Engineer: An arginine sits beside a hydrophobic patch on the strands of our target, a SnoaL-like polyketide cyclase from Chitinophaga. The target sequence is: MKPIYMLLLVLHTAGLTHAQTIKKGTMEKNKEVVRKLYEEALNKRHLHLLQDLVSPEYTAIQGVKGPAGFETTLNGILKGFADAHWDVQEYIAEGDKVMVRWKFQGTHTGQFAAYAPTGKAVNNDGLGIYQLKDGKVVTTQVYTDRLSFLQQLGILPKEI

The starting minibinder, 64 residues long, is: MDLRKKRFVVFSKEENKFKIMDYEEFQALLSQDPNFKESNIHYISEGFFKAEIGGKRFIFAILD

Computed backbone of the complex, before any changes:
């Protein structure tokens, strides 16, 4: 075996072992970031924390960057559901990602997207995948059970 | 090839729990239902998919 290949093998092995150790500790810290996002920033309305939890590289669907983009999306939800609460059921981490599942609870008392307030309460399931870099959220993927949501609001029929 | 190196996060509605699976584990899940077809997988949004496998409802996403 040529000397350069032996050096490359050693570096890869050492890097992998070291990365696995840092990655496990990083996964726990990343879970704590996402926990604070839901349980402190969102549920307690400590929105100033978004500067610490969301990366400037984050881009909201509407193109607004950073913590301000995240807050813009959140404010849309809070306008429709001033009493919004995310009852998180599970956090798991894998690599640089944290997966979350929650039950969203709220009363539809304000305008939400195209929907005028219905006065109805909802309890709706959601899933999120958060990618973190340097301890801050850089991307999000969110699923909510939209059919059930609209049915609970009386916007769609309960039997489709 | 690409999927063989990917990890999957899988949520079972009946079990109310996340699981992380590699490609082989995910294929094993699909194989538990002999009537399962690839056409039974439906895209939802934002990289999430849903499927019914052996009468149980799953939502999953591919992790990079």
């Amino acid at each position: 075996m040529k000397p350069i290949y032996m050096l490359l093998l050693v570096l890869h092995t050492a890097g992998l072992t070291h990365a696995q150790t840092i990655k496990k500790g990083t996964m726990e810290k990343n879970k704590e970031v996402v926990r604070k996002l839901y349980e402190e920033a969102l549920n307690k309305r400590h929105l100033h924390l978004l500067q610490d939890l969301v990366s400037p590289e984050y881009t909201a669907i509407q193109g607004v960057k950073g913590p301000a983009g995240f807050e813009t999306t959140l404010n849309g939800i809070l306008k429709g559901f001033a009493d919004a609460h995310w009852d998180v059921q599970e956090y798991i981490a894998e690599g640089d990602k944290v997966m979350v599942r929650w039950k969203f609870q709220g009363t539809h008392t304000g305008q939400f997207a195209a929907y005028a307030p219905t006065g109805k309460a909802v309890n709706n399931d959601g899933l999120g995948i958060y990618q973190l870099k340097d301890g801050k959220v850089v991307t999000t993927q969110v699923y909510t059970d939209r059919l059930s949501f609209l049915q609970q609001l009386g916007i769609l029929p309960k039997e489709i | 090839m690409d999927l063989r190196k990917k990890r999957f996060v899988v949520f079972s509605k009946e079990e109310n729990k996340f699981k992380i699976m590699d490609y082989e584990e995910f294929q094993a899940l699909l194989s538990q239902d002999p009537n399962f077809k690839e056409s039974n997988i439906h895209y939802i949004s934002e990289g999430f998919f849903k499927a019914e496998i052996g009468g149980k409802r799953f939502i999953f996403a591919i992790l990079d």

How do they meet?

Analyst: All structures and outcomes here are computed predictions, untested by experiment. That arginine, target Arg101, lies against binder Phe11 and Phe18. The binder also covers the target's Ile92, Met99, Leu127, Ile129 and Tyr143.

Engineer: The first trial makes N16D and E46N. What is the expected binding outcome relative to the start?

Analyst: Likely improved. Binder Asp16 keeps its backbone hydrogen bond to target Arg101, and its negative charge adds a salt bridge. In a binder loop, Asn46 retains hydrogen bonds to target Gln141 and Val142 but loses glutamate's packing. This trial cannot divide the credit. Both mutations enter the reference, our best design so far.

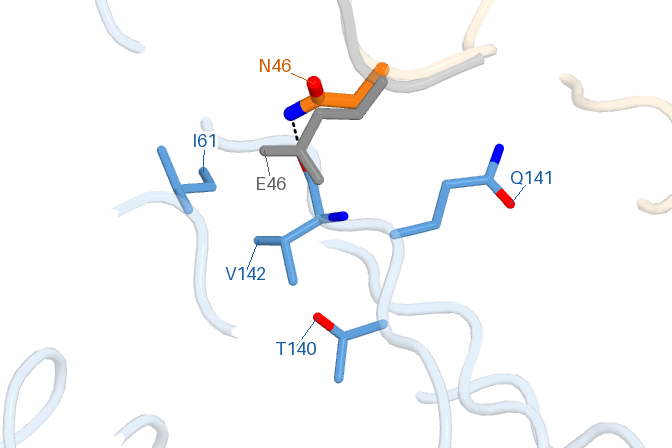
E46N beside target Gln141 and Val142, with the old side chain gray, the new one orange and target residues blue. Throughout, dashed lines are the polar contacts of just the one model drawn; the text counts only contacts that most of the models share.

Engineer: Does F11W strengthen or weaken the complex?

Analyst: It is predicted to do neither. On the binder's first strand, the larger ring still touches target Arg101 and Leu127 and reaches Asp125, while binder Lys13 gains salt bridges to target Asp125 and Asp145. The extra contacts bring no evident benefit, so Phe11 stays.

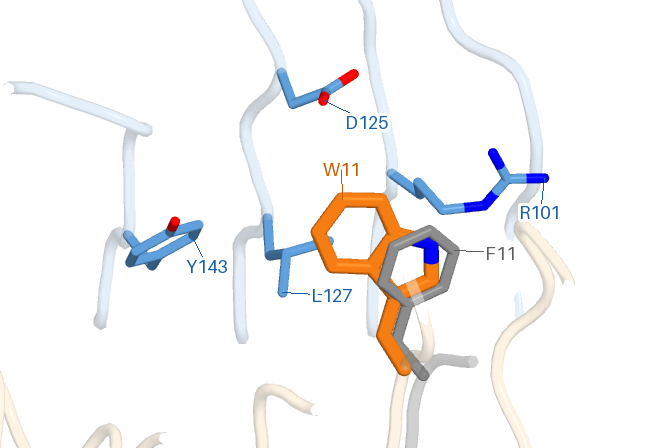
F11W with target Arg101, Asp125, Leu127 and Tyr143.

Engineer: Does D16N improve complementarity at the interface?

Analyst: No, predicted binding worsens. This reversal on the binder's second strand replaces the salt bridge to target Arg101 with a hydrogen bond from a neutral amide. The side chains are similar in size, which suggests that charge matters. Asp16 stays.

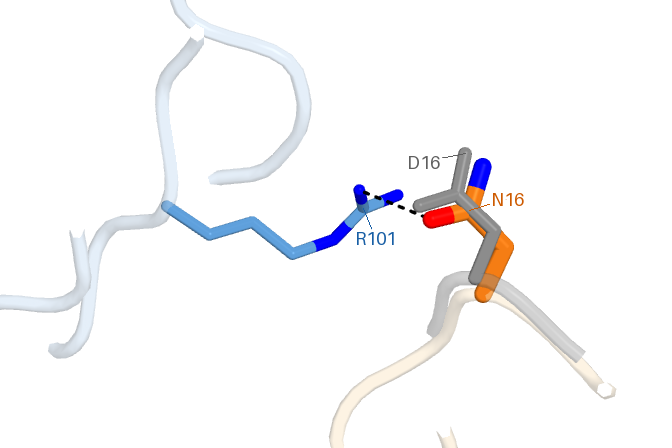
D16N beside target Arg101.

Engineer: Are N46T and L63M expected to increase affinity?

Analyst: No, a large decrease is expected. In the reference, binder Asn46 bonds to target Gln141 and Val142, and Leu63, on the binder's fifth strand, rests against target Glu94, Met99 and Ile129. The variant cannot be placed reliably, so its contacts offer no explanation. Neither mutation is kept.

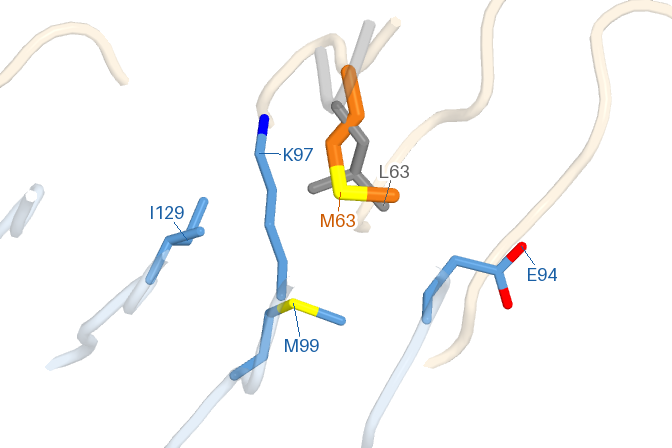
L63M, overlaid on the earlier design's pose, with target Glu94, Lys97, Met99 and Ile129.

Engineer: Could D16W with I44F boost binding?

Analyst: No, the pair is predicted to reduce it. Binder Trp16 lies against target Arg101, Lys103 and Asp125 but cannot form a salt bridge. On the third strand, binder Phe44 touches target Tyr143 as isoleucine does. The binder shifts, and its Leu63 loses target Ile129. The missing charge may contribute, though neither mutation is isolated. Both are dropped.

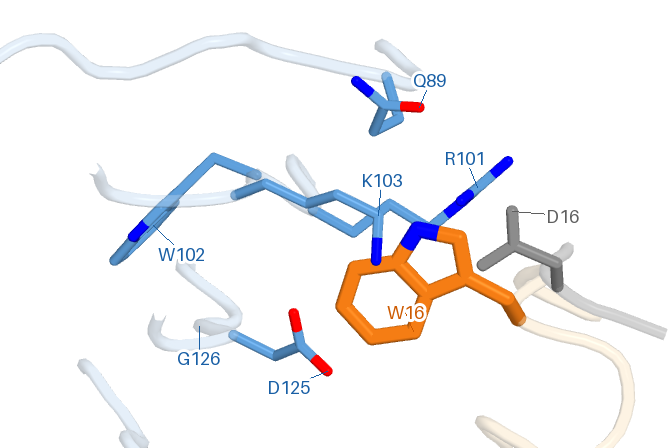
D16W with target Arg101, Lys103 and Asp125.

Engineer: Is V9L harmful or helpful?

Analyst: Helpful, by prediction. On the first strand, binder Val9 touches only target Met99, whereas the longer leucine also reaches Ile129, plausibly filling the hydrophobic patch better. Elsewhere, binder Phe11 gains target Asp125, and binder Lys13 pairs with Asp125 and Asp145, although binder Leu63 loses target Glu94 and Lys97. Leu9 joins the reference.

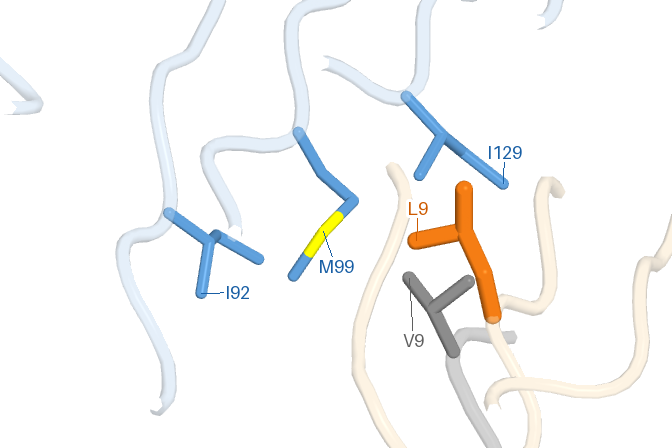
V9L with target Ile92, Met99 and Ile129.

Engineer: What is the expected outcome of G47A with I59V?

Analyst: Binding is likely much impaired. Binder Gly47 is a loop residue that grazes target Gln141, while binder Ile59, on the fifth strand, covers target Leu127 and Tyr143. Alanine could restrict the loop and valine could loosen the packing, but with no dependable placement of the variant, these are guesses. The reference stands.

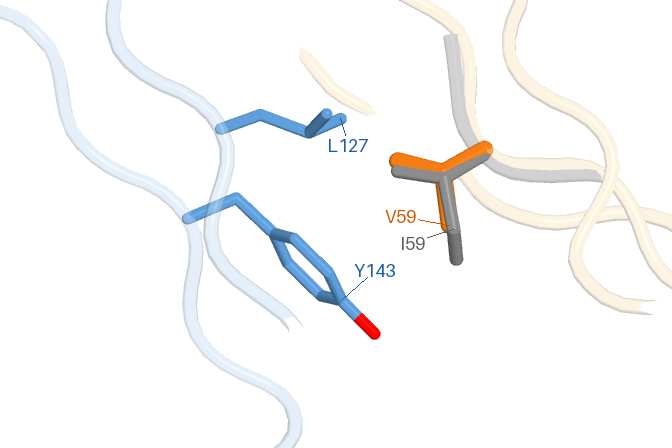
I59V, overlaid on the earlier design's pose, with target Leu127 and Tyr143.

Engineer: Does K17D strengthen or weaken the complex?

Analyst: It weakens the modelled complex. Binder Lys17, on the second strand, only brushes target Glu90 and Arg101. Aspartate makes no lasting contact, and neighboring Phe18 loses its backbone hydrogen bond to target Glu90. Repulsion between the two acids may disturb the strand. Lys17 stays.

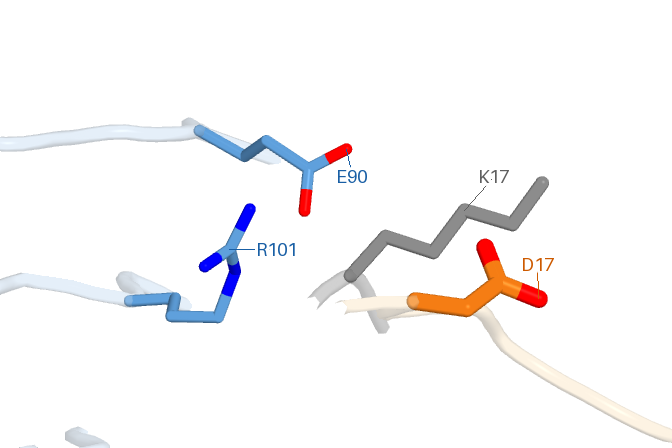
K17D with target Glu90 and Arg101.

Engineer: Do F18Y and D64F improve complementarity?

Analyst: No, predicted binding worsens sharply. Binder Phe18 nestles among target Glu90, Ile92, Met99, Val100, Arg101 and Leu127. Tyrosine keeps those neighbors but trades the original backbone hydrogen bond for bonds to the backbones of Glu90 and Met99. At the binder's end, Asp64 hardly meets target Lys97, whereas Phe64 lies against Glu94, Gly95 and Lys97. Further contacts appear elsewhere, so the contacts do not readily explain the loss. Neither mutation is kept.

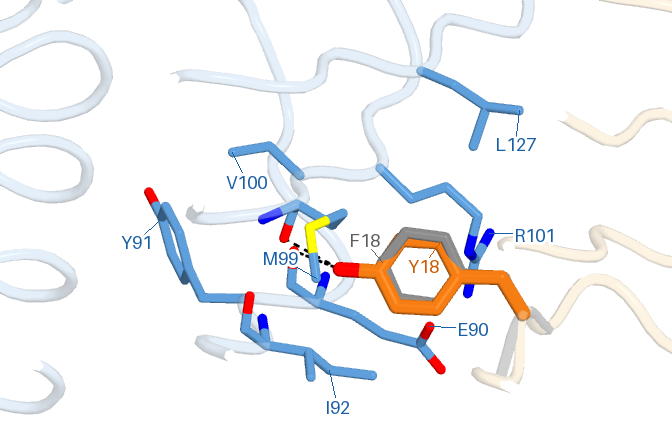
F18Y, with the old binder overlaid on the new pose, among target Glu90, Ile92, Met99, Arg101 and Leu127.

Engineer: Are D16N and I59V expected to increase affinity?

Analyst: No, a large decrease is expected. In the current reference, binder Asp16 forms salt bridges with both target Arg101 and Lys103, despite the nearby negative Asp125. Asparagine forfeits both. Binder Val59 still touches target Leu127 and Tyr143, though its smaller size may add to the loss. Both mutations are discarded.

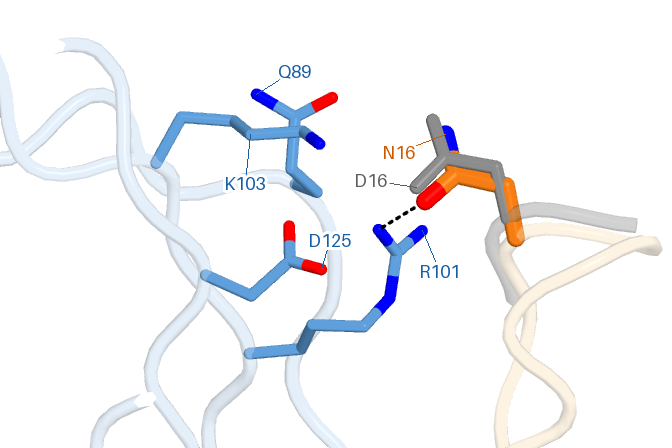
D16N with target Arg101, Lys103 and Asp125.

Engineer: Could D16N with N46E boost binding?

Analyst: No, computed binding falls steeply. Restoring these starting residues removes the salt bridges at binder position 16, while Glu46 keeps the loop's hydrogen bonds and leans on target Gln141. The binder moves, and its Phe11 and Lys13 lose target Asp125. Asp16 and Asn46 remain.

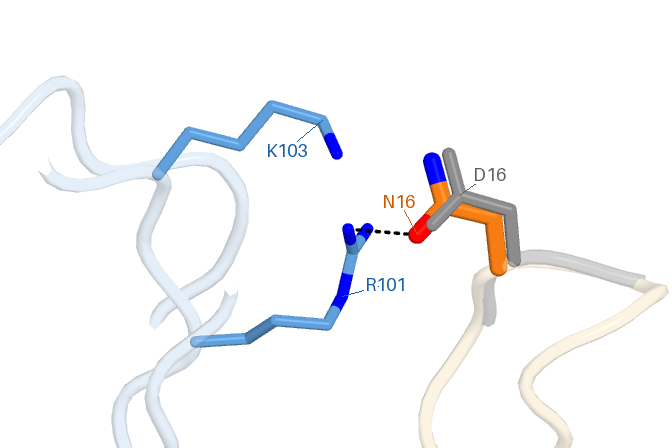
D16N, with the old binder overlaid on the new pose, beside target Arg101 and Lys103.

Engineer: Is L63M alone harmful or helpful?

Analyst: Very harmful, according to the prediction. Binder Leu63 touches target Met99 and Ile129, while methionine keeps only Met99. Both side chains are hydrophobic, so leucine's branched shape probably fits better than a flexible, unbranched chain. Leu63 stays.

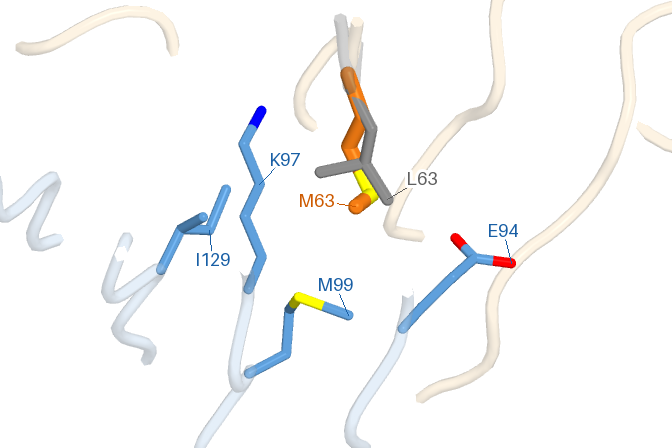
L63M with target Glu94, Lys97, Met99 and Ile129.

Engineer: What is the expected outcome of R7K with F11L?

Analyst: Binding is likely impaired relative to the reference. On the first strand, binder Lys7 preserves arginine's salt bridge to target Glu94. Binder Leu11 keeps target Leu127 but loses Arg101 and Asp125. That hints at a need for the broad ring, although the mutations are not separated. Neither is adopted.

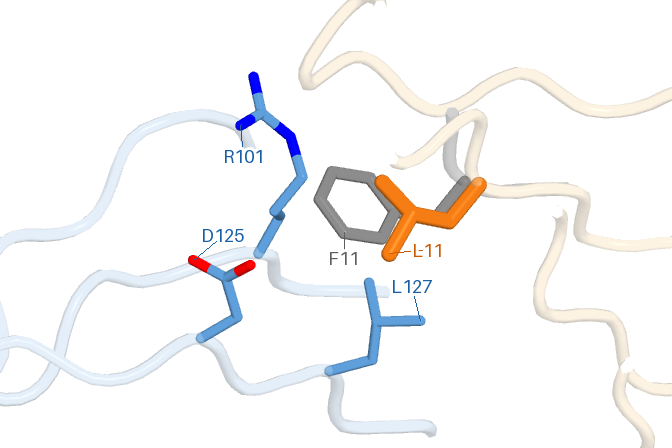
F11L with target Arg101, Asp125 and Leu127.

Engineer: Does N46V strengthen or weaken the complex?

Analyst: It greatly weakens the predicted complex. The binder loop loses its hydrogen bonds to target Gln141 and Val142, leaving valine just skimming Gln141. The binder shifts, and its Phe11 leaves target Asp125. Valine has no polar side-chain group, and its branching near the backbone may also suit this loop poorly. Asn46 stays.

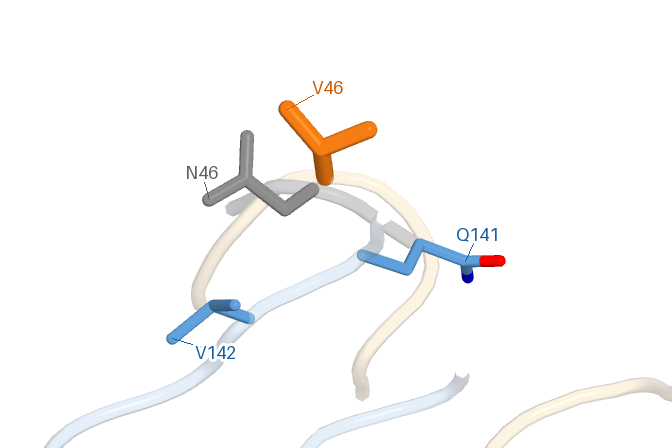
N46V with target Gln141 and Val142.

Engineer: Do F11H and D16E improve complementarity?

Analyst: No, modelled binding is far worse. Binder His11 keeps target Arg101 and Leu127 but loses Asp125. Binder Glu16 retains the backbone hydrogen bond and the salt bridge to target Lys103, but not the bridge to Arg101. The acid's length may matter as well as its charge, though histidine could share the blame. The reference is unchanged.

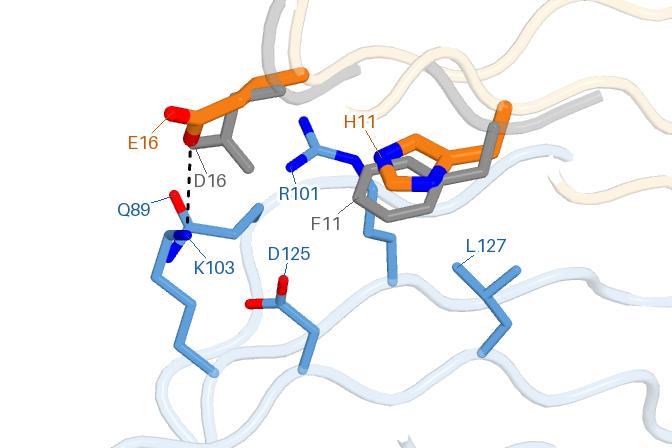
D16E and F11H with target Arg101, Lys103, Asp125 and Leu127.

Engineer: Are I20V and I53V expected to increase affinity?

Analyst: Yes, an increase is expected. On the second strand, binder Ile20 touches target Ile92, Glu94 and Met99, while valine touches only Ile92. Binder position 53, on the fourth strand, has no persistent target contact with either side chain. The contacts do not explain the gain, and neither mutation can take sole credit. Both join the reference.

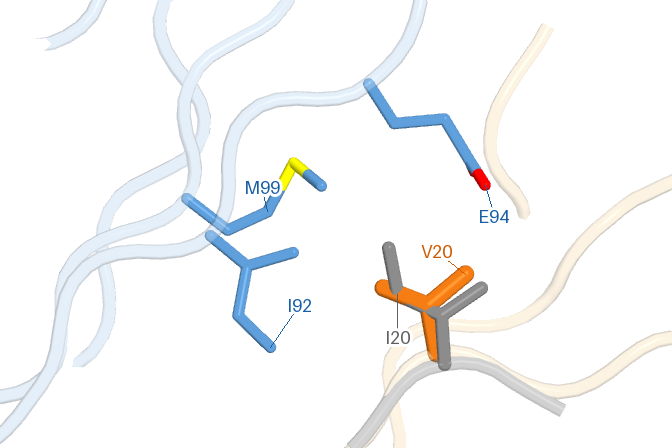
I20V with target Ile92, Glu94 and Met99.

Engineer: Which design is best overall?

Analyst: The one carrying V9L, N16D, I20V, E46N and I53V. It is predicted to bind far better than the start, with a confidently modelled interface. Its sequence is: MDLRKKRFLVFSKEEDKFKVMDYEEFQALLSQDPNFKESNIHYISNGFFKAEVGGKRFIFAILD

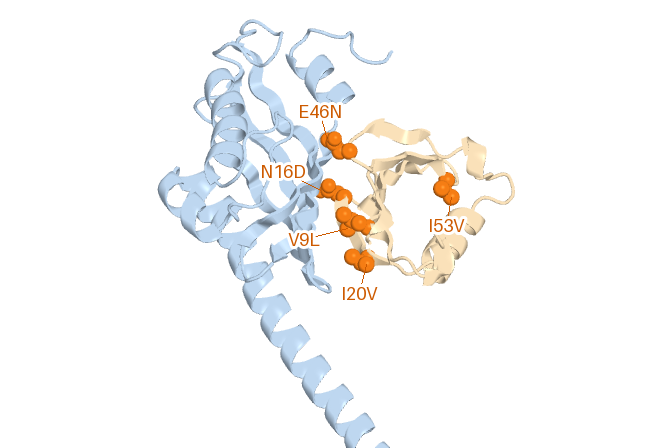
The final complex, with the target pale blue, the binder pale orange and side chains that differ from the start as orange spheres.

Engineer: What does this target want from a binder?

Analyst: The predictions favor a closely fitted hydrophobic center. Binder Leu9 and Leu63 cover target Met99 and Ile129, binder Phe11 and Phe18 meet target Arg101 and Leu127, and binder Val20 touches target Ile92. Binder Ile44, Phe48 and Ile59 gather around target Tyr143.

Around that center, they favor a short acid at binder position 16, facing target Arg101 and Lys103, and a hydrogen-bonding asparagine at 46, facing target Gln141 and Val142. Binder Arg7 and Lys13 supply positive partners for target Glu94, Asp125 and Asp145.

They disfavor neutralizing binder position 16, or placing aspartate at 17, valine at 46 or methionine at 63. Mutations seen only in losing pairs, including F18Y, G47A and I59V, are less certain warnings. Extra contacts alone do not reliably improve predicted binding.